# Tuning a helical minibinder against an ArsR family regulator

The target is a bacterial transcriptional regulator of the ArsR family, or possibly one domain of it. Its binding site is a largely helical surface, with aliphatic and aromatic side chains bordered by charged ones.

Target sequence: MLAHRVVEALGDPTRRAVWERLVRGPASVGELAAGLPVSRPAVSQHLRVLAAARLVAATPQGARRVYRATPDGVDALRAWLDDLQRFWDDALAAYARDPALQPDRPAEEPRDDP

The binder has 75 residues and meets this surface with two helices.

Starting binder sequence: DESKEERIEFLAEIIKKLKILLEFFEELIRRFENDEDDDDDDDDDDDTVESFKEIASALRKLLKRAKRFLQYLSS

Predicted structure:
């Protein structure tokens, strides 16, 4: 699921730094490695994880690859958060209707006389 | 049946991950707003920051619900 990949991709502080740099503008692996305390092989691995989450994409530019941030992963995260919020709302409503789980239950309308 | 403790631990782990994300997106918003040029800049930065604000807002709402549910399960 794409949103889960986004969550995992942004769980690592180094990957967050790589992604944030690309949000500010495109860069090659060499440019990223020069600007961050991360080796070129490590940058390449971080980019693979970020690309799998659709947070970045590469575009060929002559003999080199230029990476840039893409919106697809962020859009998927937003959609997933909306879905998860609806799921929690449904679960909370179900728990609220269970008398065994309530500290007190308000009285029904007056016609509820036995 | 899964134990109440297993449910609490699972929910706490989700809350932990979402909290990390919220802190990251809040920091991004602060950094981009501090680095923005004058109000006559391109709209590209506005769309980017707005997207981050929408994510942060969704995370705050979700975390509020998840914490309330965790308290309920833990009571």
């Amino acid at each position: 699921m794409l949103a889960h990949r986004v969550v995992e991709a942004l769980g690592d502080p180094t990957r967050r730094a790589v992604w944030e740099r690309l949000v500010r503008g495109p860069a090659s692996v060499g440019e990223l490695a020069a600007g961050l305390p991360v080796s070129r092989p490590a940058v390449s691995q971080h980019l693979r994880v970020l690309a799998a989450a659709r947070l970045v994409a590469a575009t060929p530019q002559g003999a080199r690859r230029v990476y840039r941030a893409t919106p697809d992963g962020v859009d998927a995260l937003r959609a997933w958060l909306d879905d998860l919020q609806r799921f929690w709302d449904d679960a909370l409503a179900a728990y609220a209707r269970d008398p065994a789980l309530q500290p007190d239950r308000p009285a029904e309308e007056p016609r509820d006389d036995p | 049946d899964e134990s109440k403790e297993e449910r609490i631990e699972f929910l706490a782990e989700i809350i932990k991950k979402l909290k990390i994300l919220l802190e990251f997106f809040e920091e991004l918003i602060r950094r981009f707003e501090n680095d923005e040029d004058d109000d006559d800049d391109d709209d590209d930065d506005d769309d980017t920051v707005e997207s981050f604000k929408e994510i942060a807002s969704a995370l705050r709402k979700l975390l509020k619900r998840a914490k309330r549910f965790l308290q309920y399960l833990s009571s």

All structures and outcomes here are computed rather than measured, so read every effect on binding as a prediction. Each design mutates the current lead, meaning the best binder so far, which is initially the starting sequence.

## 1. Positions 55 and 72

Mutating isoleucine 55 to valine and tyrosine 72 to leucine, both in helix 2, leaves predicted affinity about the same. Ile55 rests against target Val74, Leu77, Arg78 and Leu81, whereas the shorter valine reaches only Arg78. Leu72 keeps target Tyr95 but loses Leu101. These lost contacts seem to matter little, and the starting binder remains the current lead.

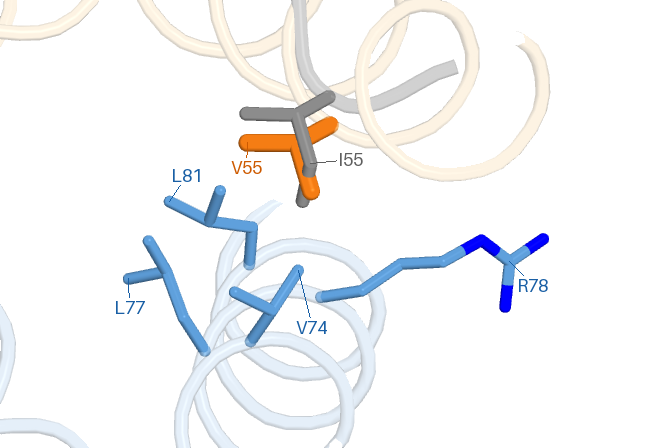
Isoleucine 55 to valine beside target Val74, Leu77, Arg78 and Leu81, with the old side chain gray, the new one orange and target residues blue. The close-ups each come from a single predicted structure, whose polar contacts are dashed; some don't hold up in repeat predictions, and the text doesn't count them.

## 2. Positions 32 and 59

Changing phenylalanine 32 to tryptophan and leucine 59 to tryptophan is predicted to be very harmful. In the current lead, Phe32 of helix 1 lies on target Val23 and Arg24, and Leu59 of helix 2 meets target Leu81. The variant cannot be placed reliably, so its contacts are unknown. One or both bulky rings may not fit, and neither is kept.

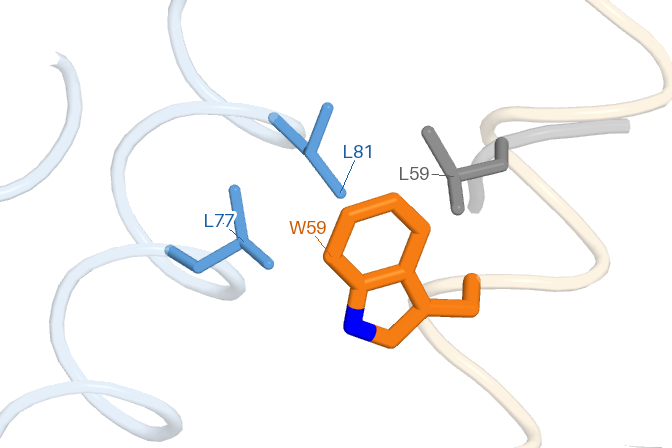
Leucine 59 to tryptophan near target Leu77 and Leu81, with the variant overlaid on the earlier pose.

## 3. Positions 11 and 25

With leucine 11 to isoleucine and phenylalanine 25 to isoleucine, both in helix 1, predicted affinity falls. Position 11 still touches target Trp88. Phe25, however, spans target Leu10, Trp19 and Leu77, and Ile25 holds none of them. Binder Ile55 also loses target Leu77 and Leu81. The ring's lost reach is the likelier cause, and the current lead stands.

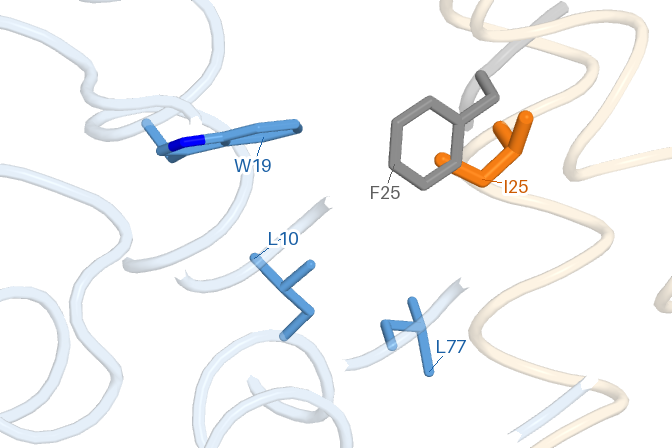
Phenylalanine 25 to isoleucine, with target Leu10, Trp19 and Leu77.

## 4. Positions 24, 31 and 62

The design combining phenylalanine 24 to isoleucine, arginine 31 to lysine and leucine 62 to valine is superior by the score. In helix 1, Ile24 keeps target Arg16 while giving up Leu10 and Trp19, and Lys31 preserves the salt bridge to target Glu20. In helix 2, position 62 goes from touching target Leu84 and Trp88 to touching Leu81, Leu84 and Gln85.

Elsewhere, binder Leu18 gains target Trp80, and binder Leu21 trades target Leu10 for Leu77. Smaller side chains may let the helices settle differently, though no single mutation can take the credit. This becomes the current lead.

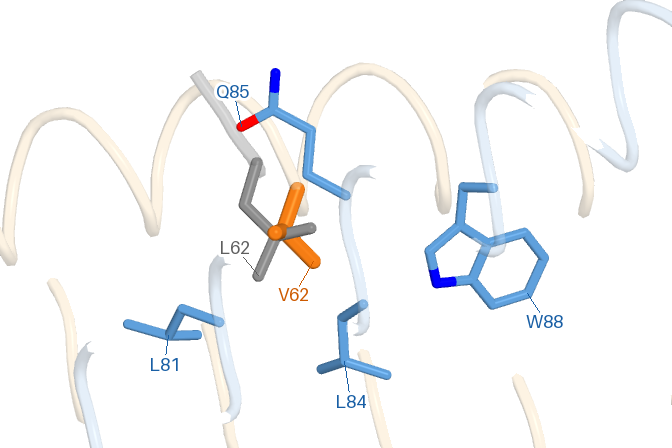
Leucine 62 to valine among target Leu81, Leu84, Gln85 and Trp88.

## 5. Positions 21 and 55

Pairing leucine 21 to alanine with isoleucine 55 to valine is predicted to be harmless, with no real gain. Ala21, in helix 1, retains target Val7 but loses Leu77, while Val55 retains target Leu77 and Arg78 but loses Val74. Both positions appear to tolerate a smaller nonpolar group. The current lead is unchanged.

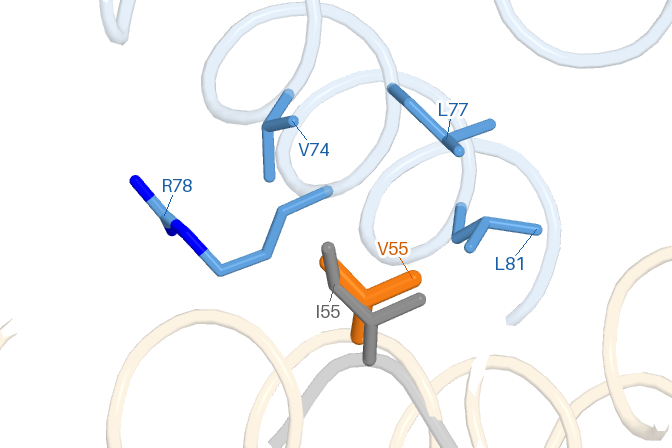
Isoleucine 55 to valine, with target Val74, Leu77, Arg78 and Leu81.

## 6. Positions 21, 24 and 62

When leucine 21 to alanine accompanies isoleucine 24 to valine and valine 62 to isoleucine, predicted affinity falls sharply. Ala21 again touches only target Val7, position 24 shifts from target Arg16 to Leu10, and Ile62 adds target Trp88. Meanwhile, binder Phe25 loses target Leu10 and binder Phe32 loses target Arg24. Since design 5 tolerates Ala21, suspicion rests on the other mutations or the combination. None is carried forward.

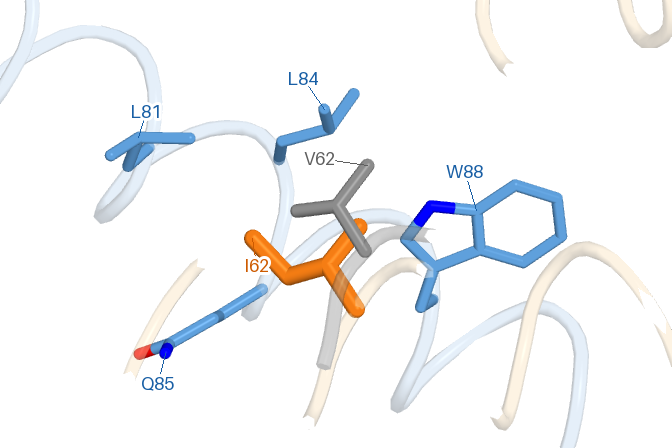
Valine 62 to isoleucine beside target Leu81, Leu84, Gln85 and Trp88.

## 7. Positions 32 and 35

Phenylalanine 32 to glycine and aspartate 35 to glutamate, both in helix 1, give a design that is inferior by the score. Phe32 covers target Glu20, Val23 and Arg24, but glycine makes no lasting contact and generally destabilizes helices. Glu35 maintains the salt bridge to target Arg24, so the missing ring is the more obvious explanation. Both mutations are dropped.

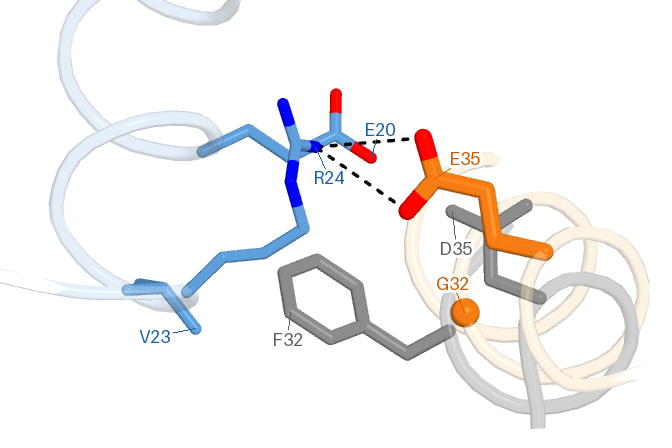
Phenylalanine 32 to glycine and aspartate 35 to glutamate, with target Glu20, Val23 and Arg24.

## 8. Positions 69 and 72

With phenylalanine 69 to tyrosine and tyrosine 72 to leucine, late in helix 2, predicted affinity rises. Tyr69 keeps target Trp88, Ala91 and Leu92 but no longer touches Tyr95, which binder position 72 still meets. Tyrosine preserves the aromatic ring that suits this nonpolar patch, yet the contacts do not explain the gain. Both mutations enter the current lead.

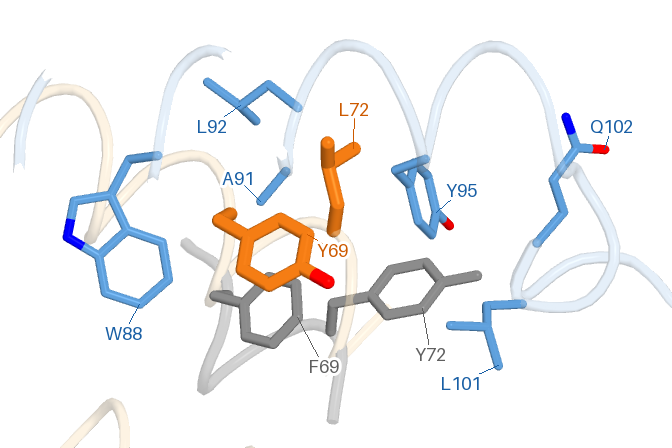
Phenylalanine 69 to tyrosine and tyrosine 72 to leucine near target Trp88, Ala91, Leu92 and Tyr95.

## 9. Positions 25 and 62

The design with phenylalanine 25 to valine and valine 62 to leucine is far inferior by the score. Val25 loses the ring's hold on target Leu10 and Leu77, echoing design 3. Leu62 keeps target Leu81, Leu84 and Gln85 but loses Trp88, which Val62 touches in the current lead. A gap at 25 and a poorer fit at 62 could both contribute. The current lead stays.

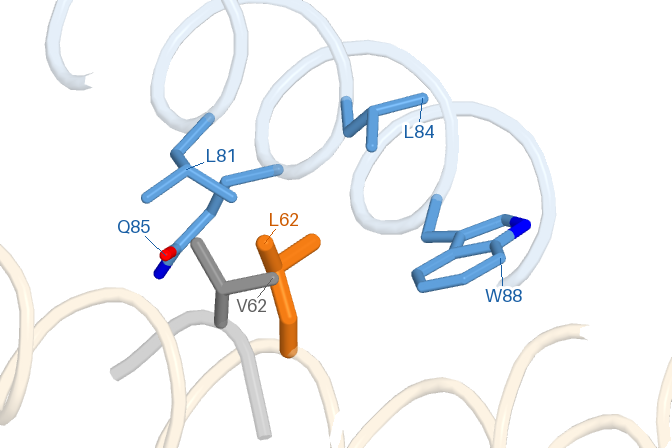
Valine 62 to leucine, with target Leu81, Leu84, Gln85 and Trp88.

## 10. Positions 28, 51 and 55

Together, leucine 28 to aspartate, serine 51 to glutamine and isoleucine 55 to histidine are predicted to be severely harmful. In the current lead, Leu28 of helix 1 lies against target Trp19 and Glu20. In helix 2, Ser51 grazes target Val74, and Ile55 meets target Val74, Leu77 and Arg78.

No dependable bound arrangement emerges for the variant, which is set aside. Aspartate would probably put a negative charge near target Glu20, and histidine a polar ring on a mostly oily patch.

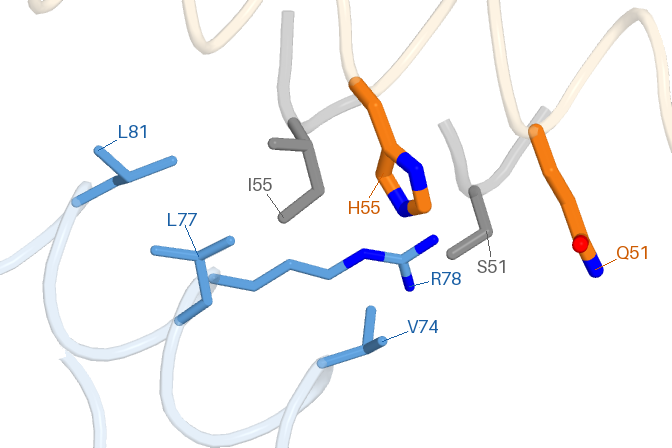
Isoleucine 55 to histidine and serine 51 to glutamine, with target Val74, Leu77, Arg78 and Leu81.

## 11. Positions 31 and 59

After lysine 31 to isoleucine and leucine 59 to arginine, predicted affinity falls steeply. The variant's placement is uncertain, so only the old contacts offer clues. Isoleucine cannot replace Lys31's salt bridge to target Glu20, and arginine would bring a charge to where Leu59 meets target Leu81. Either could be costly, and neither is retained.

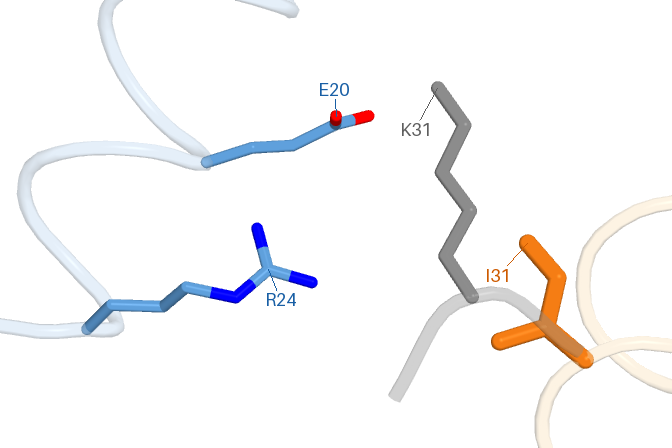
Lysine 31 to isoleucine near target Glu20 and Arg24, with the variant superimposed on the earlier pose.

## 12. Positions 11, 25 and 35

Leucine 11 to valine, phenylalanine 25 to leucine and aspartate 35 to glutamine make the design markedly inferior by the score. Val11 still meets target Trp88, but Leu25 loses target Leu10 and Leu77. Neutral Gln35 replaces the salt bridge to target Arg24 with a backbone hydrogen bond. Lost packing and lost charge pairing plausibly add up, and the current lead holds.

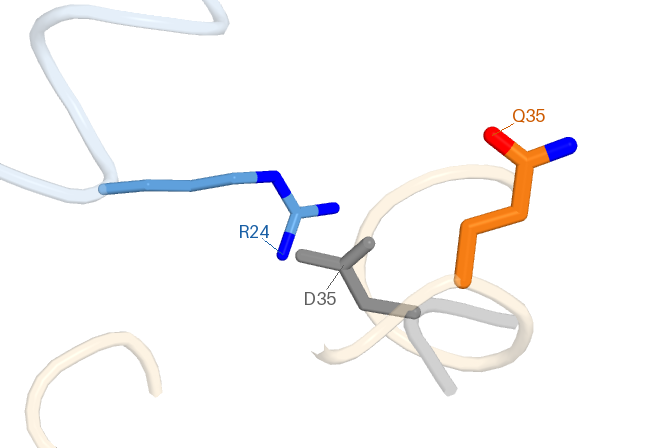
Aspartate 35 to glutamine beside target Arg24, with the old binder overlaid on the new pose.

## 13. Positions 21 and 65

Mutating leucine 21 to methionine and arginine 65 to methionine is predicted to be harmful. Met21 keeps target Val7 but not Leu77. In helix 2, Met65 still touches target Gln85 and Asp89, but loses Leu92 and the salt bridge to Asp89. Binder Tyr69 also loses target Trp88. Design 5 tolerates the same lost contact at 21, which makes position 65 the likelier cause. The pair is discarded.

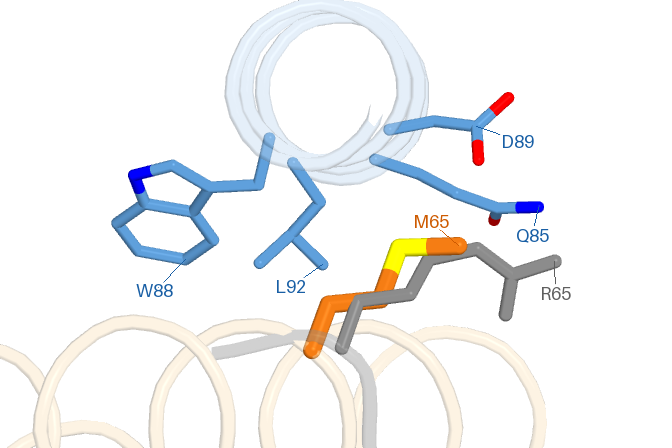
Arginine 65 to methionine, with target Gln85, Trp88, Asp89 and Leu92.

## 14. Positions 11 and 54

Mutating leucine 11 to threonine and glutamate 54 to aspartate is predicted to be helpful. Thr11 stays against target Trp88, and binder Phe10 now joins it there. In helix 2, the shorter Asp54 gives up a salt bridge and only brushes target Arg78. Extra packing on the tryptophan may outweigh that loss, although the two mutations are not tested separately. This design becomes the current lead.

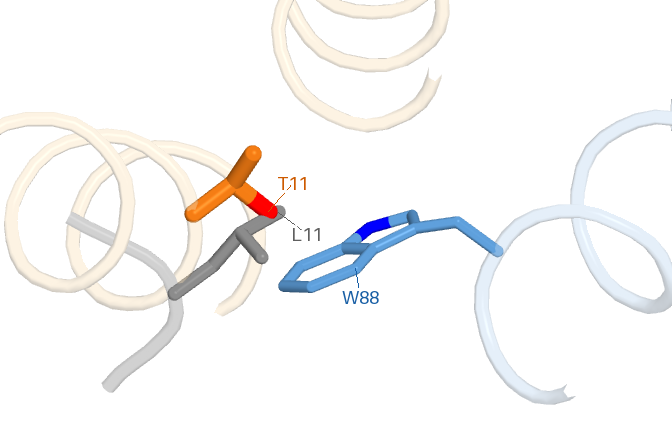
Leucine 11 to threonine beside target Trp88.

## 15. Positions 27 and 42

Glutamate 27 to aspartate with aspartate 42 to asparagine is roughly level by the score. Neither original residue has a stable target contact. Asp27, in helix 1, comes near the like-charged target Glu20 without evident cost, and Asn42, in the loop, still does not engage the target. The current lead is kept.

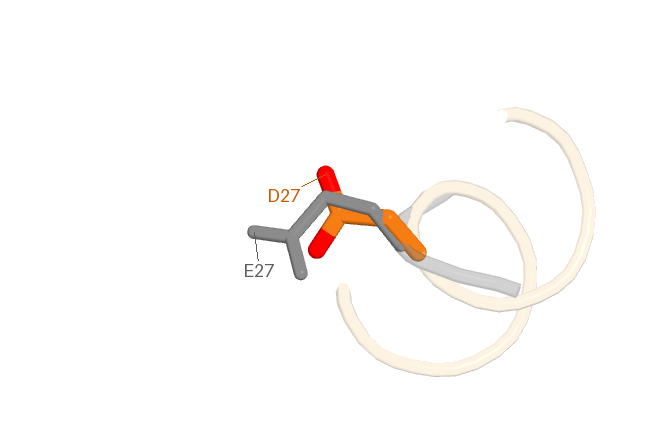
Glutamate 27 to aspartate, with no target residue near enough to draw.

## 16. Positions 35 and 62

With aspartate 35 to glutamate and valine 62 to isoleucine, predicted affinity falls. Glu35 keeps the salt bridge to target Arg24 and adds packing against it. Ile62 retains target Leu81, Leu84 and Gln85 but loses Trp88. A larger residue may fit poorly at 62, as designs 6 and 9 also suggest, but Glu35 appears in design 7 too and cannot be cleared. Neither mutation is adopted.

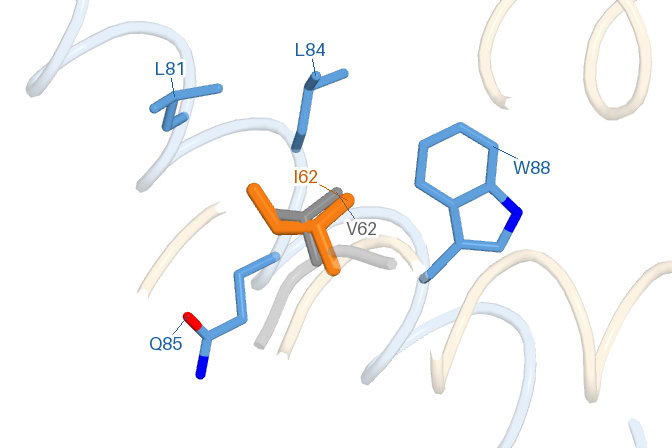
Valine 62 to isoleucine among target Leu81, Leu84, Gln85 and Trp88.

## The resulting binder

Design 14 is the overall best, far superior to the start by the score and with a confidently predicted interface. It carries the mutations of designs 4, 8 and 14, giving Thr11, Ile24, Lys31, Asp54, Val62, Tyr69 and Leu72.

Final binder sequence: DESKEERIEFTAEIIKKLKILLEIFEELIRKFENDEDDDDDDDDDDDTVESFKDIASALRKVLKRAKRYLQLLSS

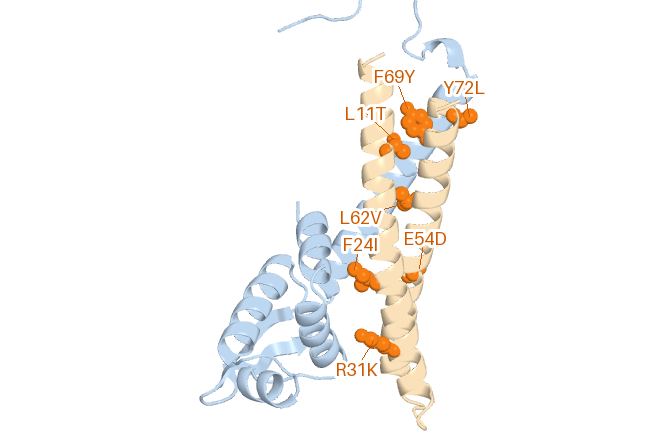
The whole final complex, with the target pale blue, the binder pale orange and side chains that differ from the start as orange spheres.

## What this target wants from a binder

Because mutations always come in groups here, lessons about single positions are inferences. The predictions favor a nonpolar core. On binder helix 1, Phe25 reaches target Leu10 and Leu77, Leu28 meets target Trp19, and Phe32 covers target Val23 and Arg24. On helix 2, aliphatic Ile55, Leu59 and a compact Val62 line the target from Val74 to Trp88. That tryptophan also gathers binder Phe10, Thr11, Ile14, Ala66 and aromatic Tyr69.

Around this core, the predictions favor complementary charges: binder Lys31 with target Glu20, binder Asp35 with target Arg24, and binder Arg65 with target Asp89. The salt bridge from position 54 appears dispensable, and smaller side chains can be accommodated at 11, 21, 55 and 72.

The predictions disfavor designs that remove the rings at 25 or 32, enlarge Val62, or neutralize 31, 35 or 65. They also weigh against tryptophans at both 32 and 59, and against charged or polar groups at core positions 28, 55 and 59.